# Fitting a nanobody to a helical patch on a DUF3240 protein

How can a binder cover exposed hydrophobic side chains when they lie among charged ones? That is the problem posed by a mostly helical patch on this DUF3240 domain-containing protein from Sterolibacteriaceae, where phenylalanine and leucine share the surface with glutamate and arginine.

Target sequence: MRPDSDACLKLILPRALEEQVVEFLLHRPQLAGAFVACAVDGHGSSRFMVSAGEEVRGRTERVKIEILTREDMARELVQELRALLPDTNVSYWITAVLAAGSFS

Starting nanobody: DVQLVESGGGLVQPGGSLRLSCAASGDIRIIFEMGWYRQAPGKQRELVATIFPSGLTNYADSVKGRFTISRDNAKNTVYLQMNSLRPEDTAVYYCNAELLLRSGKYYDYWGQGTLVTVSS

Co-folded model of the target and the binder:
């Protein structure tokens, strides 16, 4: 975790892309020093659907990745991920972080 | 395969300027961060400056205000403008690039280095 983190980049991506995205983030520690991933079920808007089968079932097998970093680093990561994963159903948003730290 | 070719080094007097160039060529899909590192005799290699595809930059404290890094994404080339050179800037300068090959593998490549000598 970087000491001046003021943003959280959140990614929603198909499970099939998880390994590739995690490997990419691990190669970019100056941008993504610490991140977490969890399995989630996507619901609602078809913008999160990636396949005809997923669209029909109304649920999607997704991974949410959360990256605590500086806002400028988060925006750089989005640009690099767009280049890495063109034409994929990856959604993101960036939220402000009021405080971040570690007890150790 | 991938090659990083540096140019622009040489001998210059204190207070002078040099511009280094590094062109990346080969089977490259994406070039991420590019940058310059230097190694003086008997010392460890140290970061000088790096630049991301977006133009976001990082500089070592020792060169801030004197050196400017830039890149031309269309030419896969990074530049280092070095002004107000001092004898302590004497080193071999290495180009570095983090990239993705069309094969899908991630690599961290280094050039062969270009010598910068600052001496009266």
């Amino acid at each position: 975790m970087r000491p001046d983190s003021d943003a959280c980049l959140k990614l929603i991506l198909p499970r099939a892309l998880e390994e590739q995205v995690v490997e990419f983030l691990l190669h970019r520690p100056q941008l993504a020093g610490a991140f977490v991933a969890c399995a989630v079920d996507g619901h609602g808007s078809s913008r999160f659907m990636v396949s005809a089968g997923e669209e029909v079932r109304g649920r999607t097998e997704r991974v949410k990745i959360e990256i605590l970093t500086r806002e400028d680093m988060a925006r750089e990561l989005v640009q690099e991920l767009r280049a890495l994963l063109p034409d994929t159903n990856v959604s993101y948003w960036i939220t402000a972080v009021l405080a971040a730290g570690s007890f150790s | 395969d991938v090659q990083l070719v540096e140019s622009g080094g040489g001998l210059v007097q204190p207070g002078g300027s040099l511009r280094l160039s590094c062109a990346a060529s080969g089977d490259i899909r994406i070039i991420f961060e590019m940058g310059w590192y230097r190694q003086a005799p008997g010392k460890q290699r140290e970061l000088v400056a790096t630049i991301f595809p977006s133009g976001l930059t990082n500089y070592a404290d020792s060169v801030k205000g004197r050196f400017t890094i830039s890149r031309d994404n269309a030419k896969n080339t990074v530049y280092l403008q070095m002004n107000s050179l001092r004898p302590e800037d004497t080193a071999v300068y290495y180009c570095n690039a983090e990239l993705l090959l069309r094969s899908g593998k991630y690599y961290d490549y280094w050039g062969q280095g270009t010598l910068v000598t600052v001496s009266s």

All structures and binding changes here are computed predictions, not experimental observations. Numbering runs sequentially along each chain, not by an antibody scheme. Mutations are always in the nanobody and are made to the parent, the best design so far.

## Design 1

What does F32R do in CDR1? It is predicted to be harmful. Phe32 rests against target Phe24 and Glu80, whereas the arginine variant has no reliable binding pose. A possible charge pair with Glu80 seems a poor substitute for an aromatic ring beside Phe24.

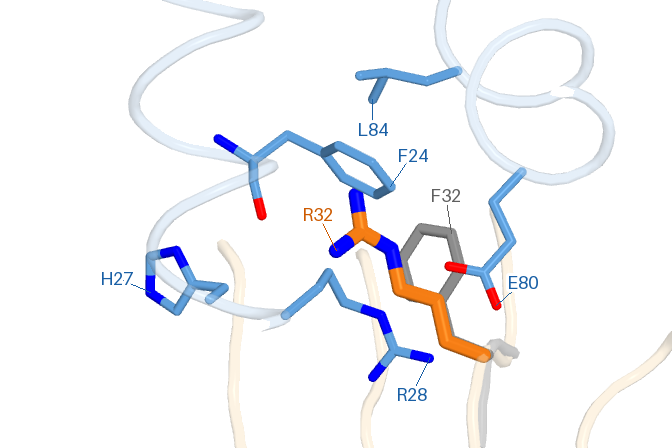
F32R overlaid on the parent's pose near target Phe24 and Glu80, with the old side chain gray, the new orange and target residues blue. In every panel, a dashed line is a polar contact in that particular model; the text goes by what most predictions agree on, which may be fewer bonds.

## Design 2

How does R29I, also in CDR1, fare? Predicted binding is weaker. Arg29 hydrogen-bonds to the backbone of target Leu84, which an isoleucine side chain cannot do. Losing that bond may explain why the variant cannot be placed with confidence.

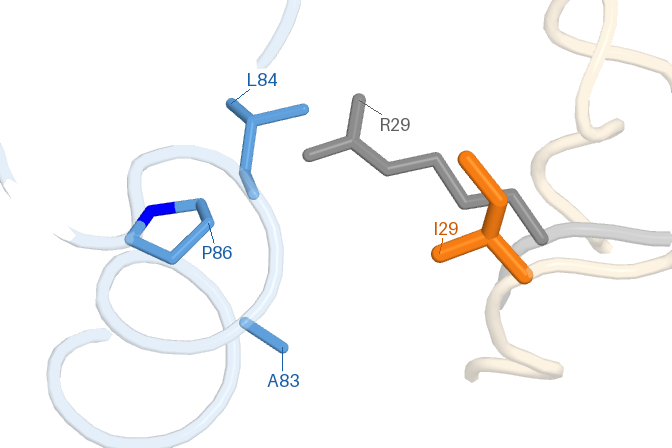
R29I overlaid on the parent's pose near target Ala83, Leu84 and Pro86.

## Design 3

What follows from F52I in CDR2? The mutation is computed to be unfavorable. Phe52 lies against target Leu31 and Glu76, and with isoleucine the pose is uncertain. Hydrophobicity alone appears insufficient, so the ring's shape probably matters.

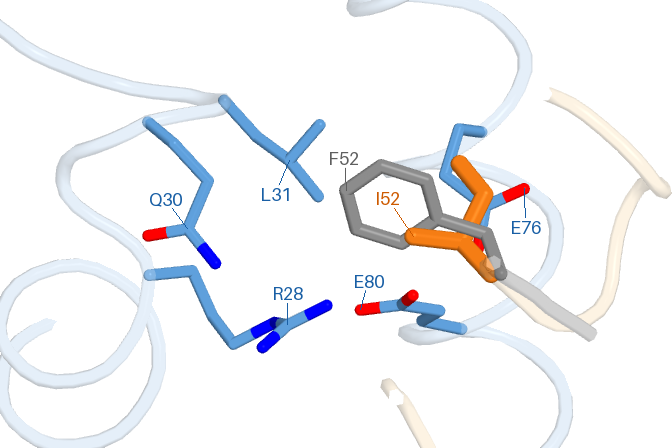
F52I overlaid on the parent's pose near target Leu31 and Glu76.

## Design 4

What is the effect of L56M in CDR2? It is predicted to be helpful. Leu56 touches target Asp72, while methionine also reaches Met73 and Glu76. Its longer, flexible chain plausibly follows the helix surface better. This design becomes the parent.

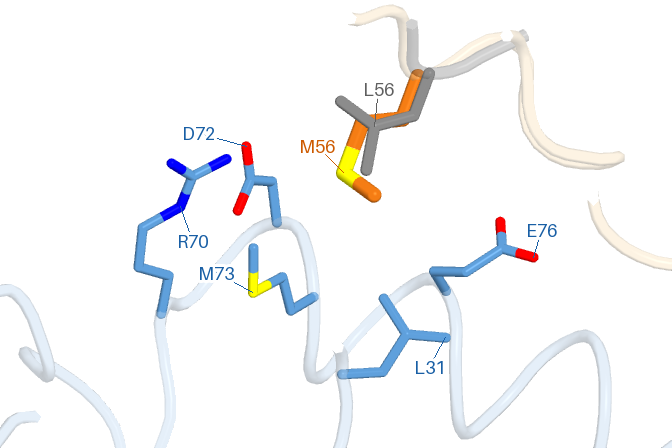
L56M beside target Asp72, Met73 and Glu76.

## Design 5

How does CDR2 respond to F52R? Predicted binding is far weaker. No dependable pose replaces the one with Phe52 against target Leu31 and Glu76. Arginine could pair with the glutamate, but probably makes a poor neighbor for the leucine.

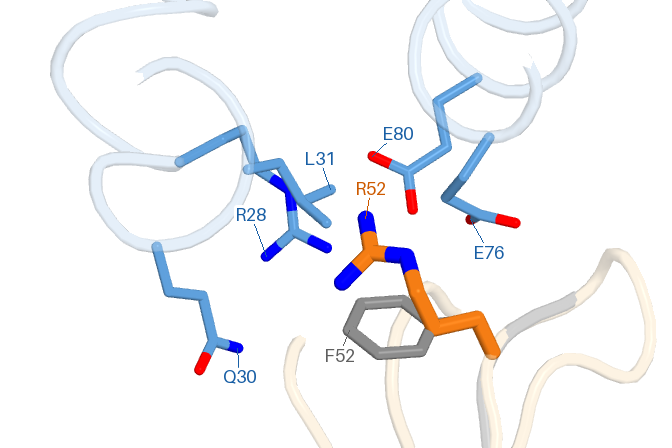
F52R overlaid on the parent's pose near target Leu31 and Glu76.

## Design 6

What happens when F32L and F52W come together? The pair is computed to be highly unfavorable. In the parent, Phe32 meets target Phe24, Arg28 and Glu80, and Phe52 meets Leu31 and Glu76. The variant's pose is unreliable. Leucine may fill too little space or tryptophan too much, but their effects cannot be separated.

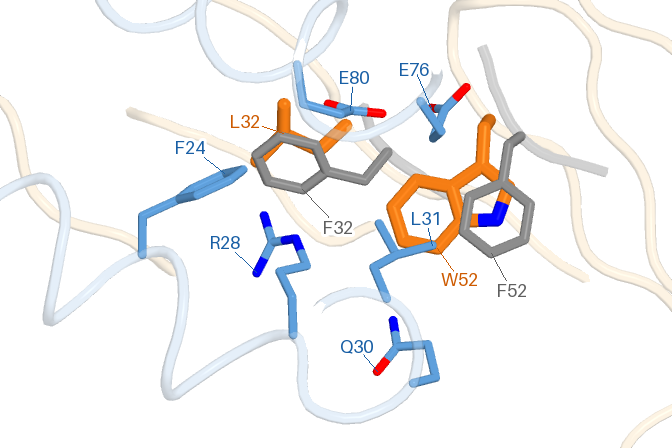
F32L and F52W near target Phe24, Arg28, Leu31, Glu76 and Glu80.

## Design 7

What do E98D and L100Y do in CDR3? Together they are predicted to be helpful. The shorter Asp98 keeps the salt bridge to target Arg28. Tyr100 settles against target Leu84, which Leu100 only grazes. Better hydrophobic coverage is a plausible reason, though neither mutation is tested alone. Both pass into the new parent.

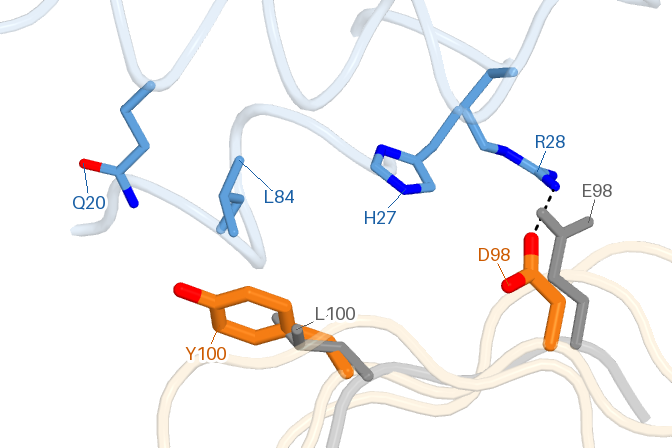
E98D and L100Y beside target His27, Arg28 and Leu84.

## Design 8

What comes of L99V in CDR3? Predicted binding is weaker. Neither side chain makes lasting contact with the target. Elsewhere, binder Asp98 gains a hydrogen bond to target His27, while binder Tyr106 loses contact with target Phe24. Leu99 may therefore act indirectly, by shaping the loop.

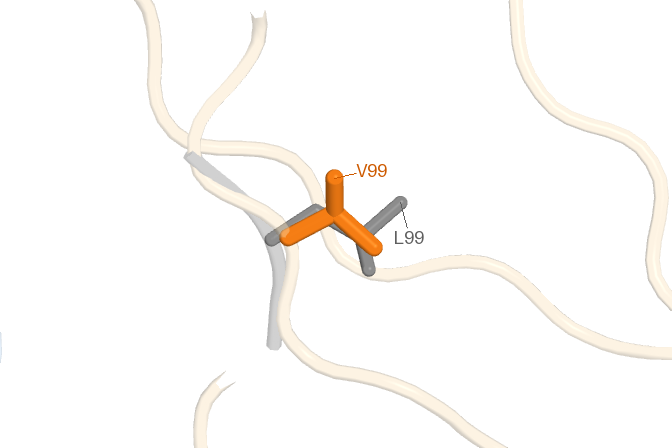
L99V, with no target residue close enough to be drawn.

## Design 9

How does P53L affect CDR2? It is computed to be favorable. Pro53 only brushes target Glu76, Gln79 and Glu80. Leu53 leans on Glu80 and makes a backbone hydrogen bond to Glu76, plausibly using the amide hydrogen that proline lacks. Binder Glu33 also gains a salt bridge to target Arg28, and binder Asp98 now touches and hydrogen-bonds to target His27. This design becomes the parent.

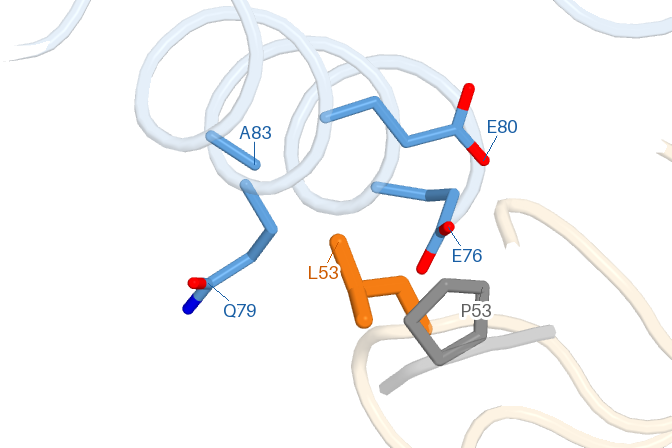
P53L beside target Glu76, Gln79 and Glu80.

## Design 10

What about S54E, next along CDR2? It is predicted to be harmful. Glu54 keeps the backbone hydrogen bond to target Glu76 and the contact with Gln79, but loses the serine's side-chain bond to Glu76. It lies against that glutamate instead, probably trading a hydrogen bond for charge repulsion.

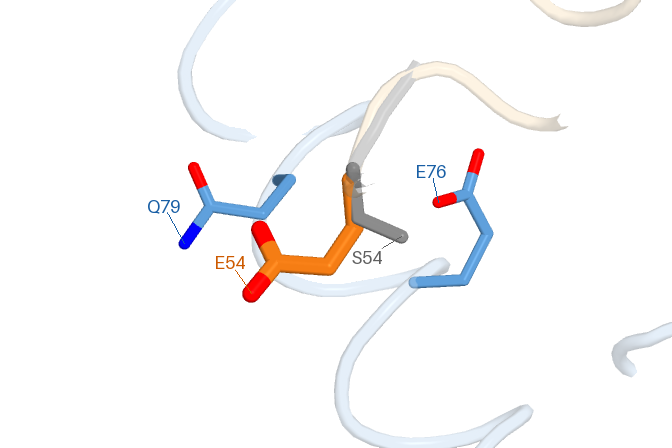
S54E beside target Glu76 and Gln79.

## Design 11

What does D98N change in CDR3? It is predicted to be harmless, with no clear gain, so the parent stays. Asparagine gives up the salt bridge to target Arg28 but still touches and hydrogen-bonds to His27. The charge seems dispensable here, perhaps because binder Glu33 also pairs with Arg28.

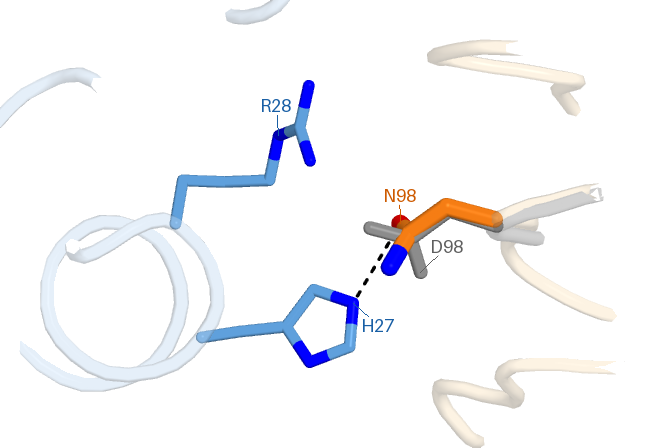
D98N beside target His27 and Arg28.

## Design 12

How does Y106R fare in CDR3? It is computed to be unfavorable. Tyr106 covers target Glu23, Phe24 and His27, whereas arginine leaves them and sits against the like-charged Arg28. Binder Asp98 also loses its hold on target His27. Lost coverage and repulsion probably outweigh some added CDR2 contact.

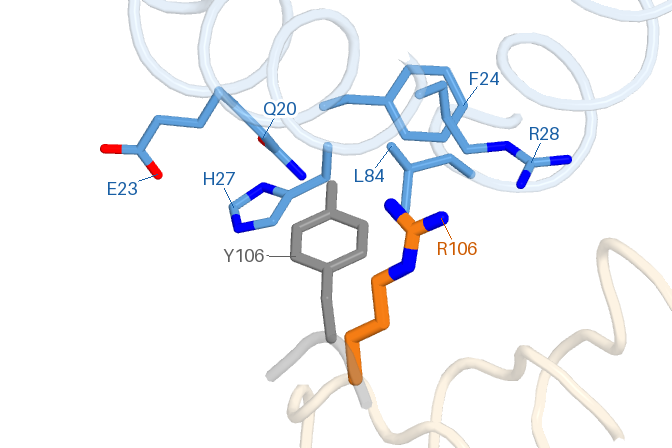
Y106R among target Glu23, Phe24, His27 and Arg28.

## Design 13

What does L53I do in CDR2? Predicted binding is about the same, and the parent is kept. Isoleucine preserves the backbone hydrogen bond to target Glu76 and the contact with Glu80, and also touches Gln79. Either aliphatic isomer appears to fit.

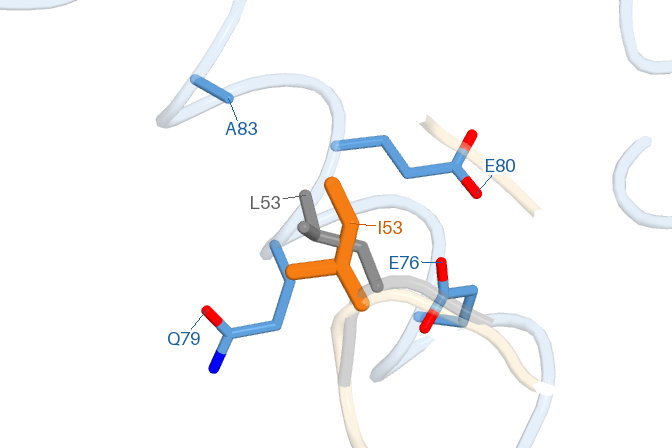
L53I beside target Glu76, Gln79 and Glu80.

## Design 14

And L53H at the same position? Predicted binding is much weaker. His53 retains the backbone hydrogen bond to target Glu76 and touches Gln79, but loses Glu80. That bond is evidently not enough. A flat, polar ring may fit this stretch of helix less well than leucine or isoleucine.

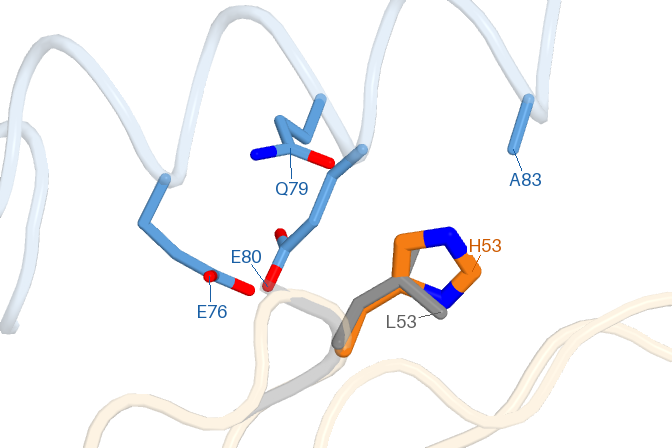
L53H beside target Glu76, Gln79 and Glu80.

## Design 15

What results from R29W in CDR1 with M56R in CDR2? The combination is predicted to be very harmful. Trp29 touches target Leu84 but lacks the arginine's hydrogen bonds to the Ala83 and Leu84 backbone. Arg56 keeps contact with target Asp72, without a salt bridge, and loses Glu76. Other contacts shift too, and binder Leu53 parts from target Glu80. Either mutation, or both, could be responsible.

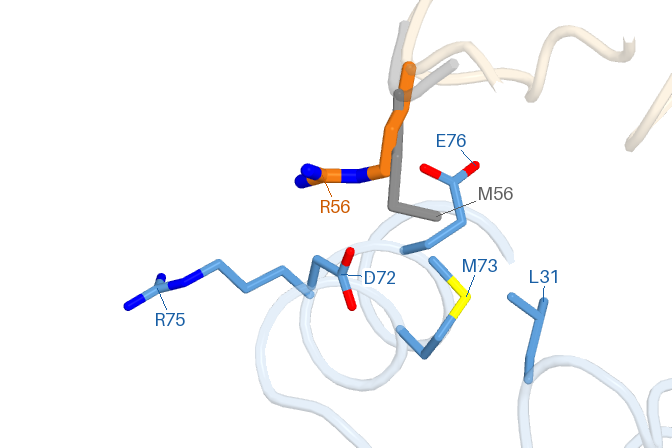
M56R beside target Asp72, Met73 and Glu76.

## Design 16

What is the effect of Y106F in CDR3? It is predicted to be harmless but no improvement, leaving the parent in place. Phenylalanine still covers target Glu23, Phe24 and His27, and also reaches Leu84. The ring appears to matter more than the hydroxyl.

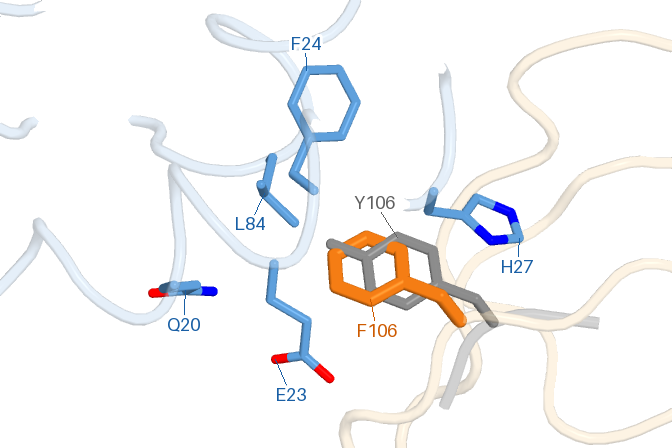
Y106F among target Glu23, Phe24, His27 and Leu84.

## Design 17

How do E33D in CDR1 and L53I in CDR2 combine? Predicted binding is essentially unchanged, so neither is adopted. Asp33 maintains the salt bridge to target Arg28, and Ile53 keeps the leucine's interactions with Glu76 and Glu80. Since L53I is also neutral alone, the shorter acid seems to be tolerated.

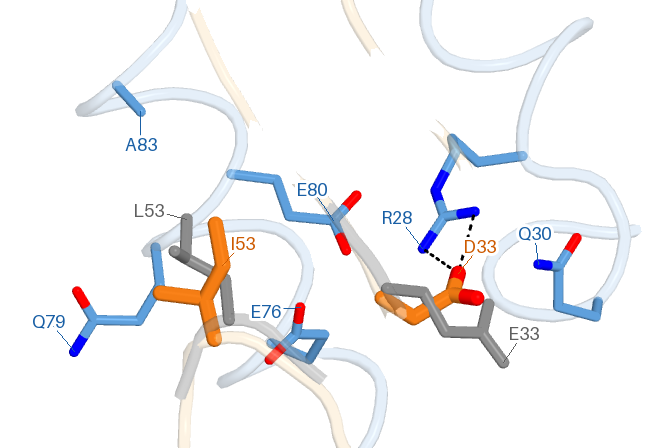
E33D and L53I beside target Arg28, Glu76 and Glu80.

## Design 18

What follows from S54N in CDR2 with Y100K in CDR3? The pair is computed to be strongly unfavorable. In the parent, Ser54 hydrogen-bonds to target Glu76 and Tyr100 covers target Leu84, but the variant has no trustworthy pose. Asparagine may be too bulky, or lysine too polar beside the leucine. This design cannot tell which.

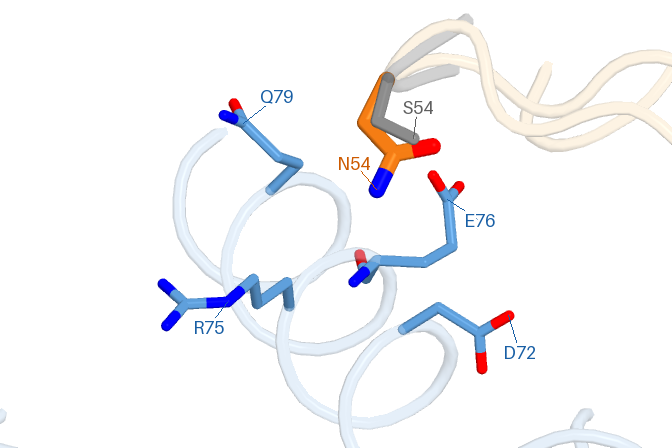
S54N overlaid on the parent's pose near target Glu76 and Gln79.

## The resulting nanobody

Design 9 is the best overall, carrying P53L, L56M, E98D and L100Y. Its predicted binding is far stronger than that of the starting nanobody, although its modelled interface is only moderately certain.

Final sequence: DVQLVESGGGLVQPGGSLRLSCAASGDIRIIFEMGWYRQAPGKQRELVATIFLSGMTNYADSVKGRFTISRDNAKNTVYLQMNSLRPEDTAVYYCNADLYLRSGKYYDYWGQGTLVTVSS

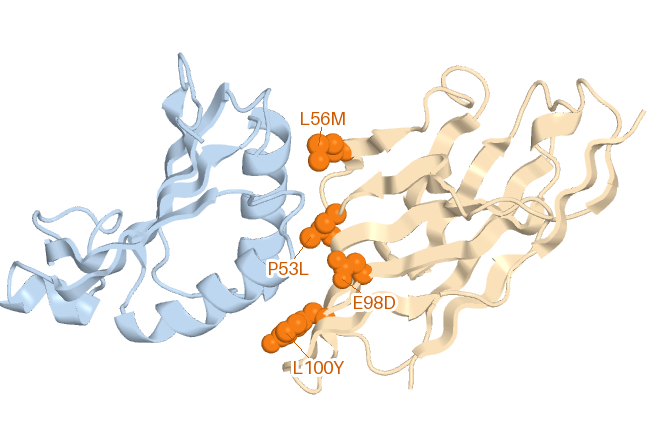
The whole final complex, with the target pale blue, the nanobody pale orange and side chains that differ from the start as orange spheres.

## What this target wants from a binder

The predictions favor aromatic rings over the target's hydrophobic residues: binder Phe32 and a tyrosine or phenylalanine at 106 against target Phe24, binder Phe52 against target Leu31, and probably binder Tyr100 against target Leu84.

Along the target helix bearing Asp72, Glu76 and Glu80, they favor leucine or isoleucine at binder position 53, the small hydrogen-bond donor Ser54, and the flexible Met56. Binder Arg29 appears to secure the backbone of target Ala83 and Leu84. Near target His27 and Arg28 there is more latitude, with either acid suiting binder position 33 and aspartate or asparagine suiting 98.

The predictions disfavor arginine in place of the binder's rings at 32, 52 or 106, even with target acids nearby. They also disfavor isoleucine at 29 or 52, histidine at 53, glutamate at 54, and valine at 99, although that last position makes no steady contact with the target.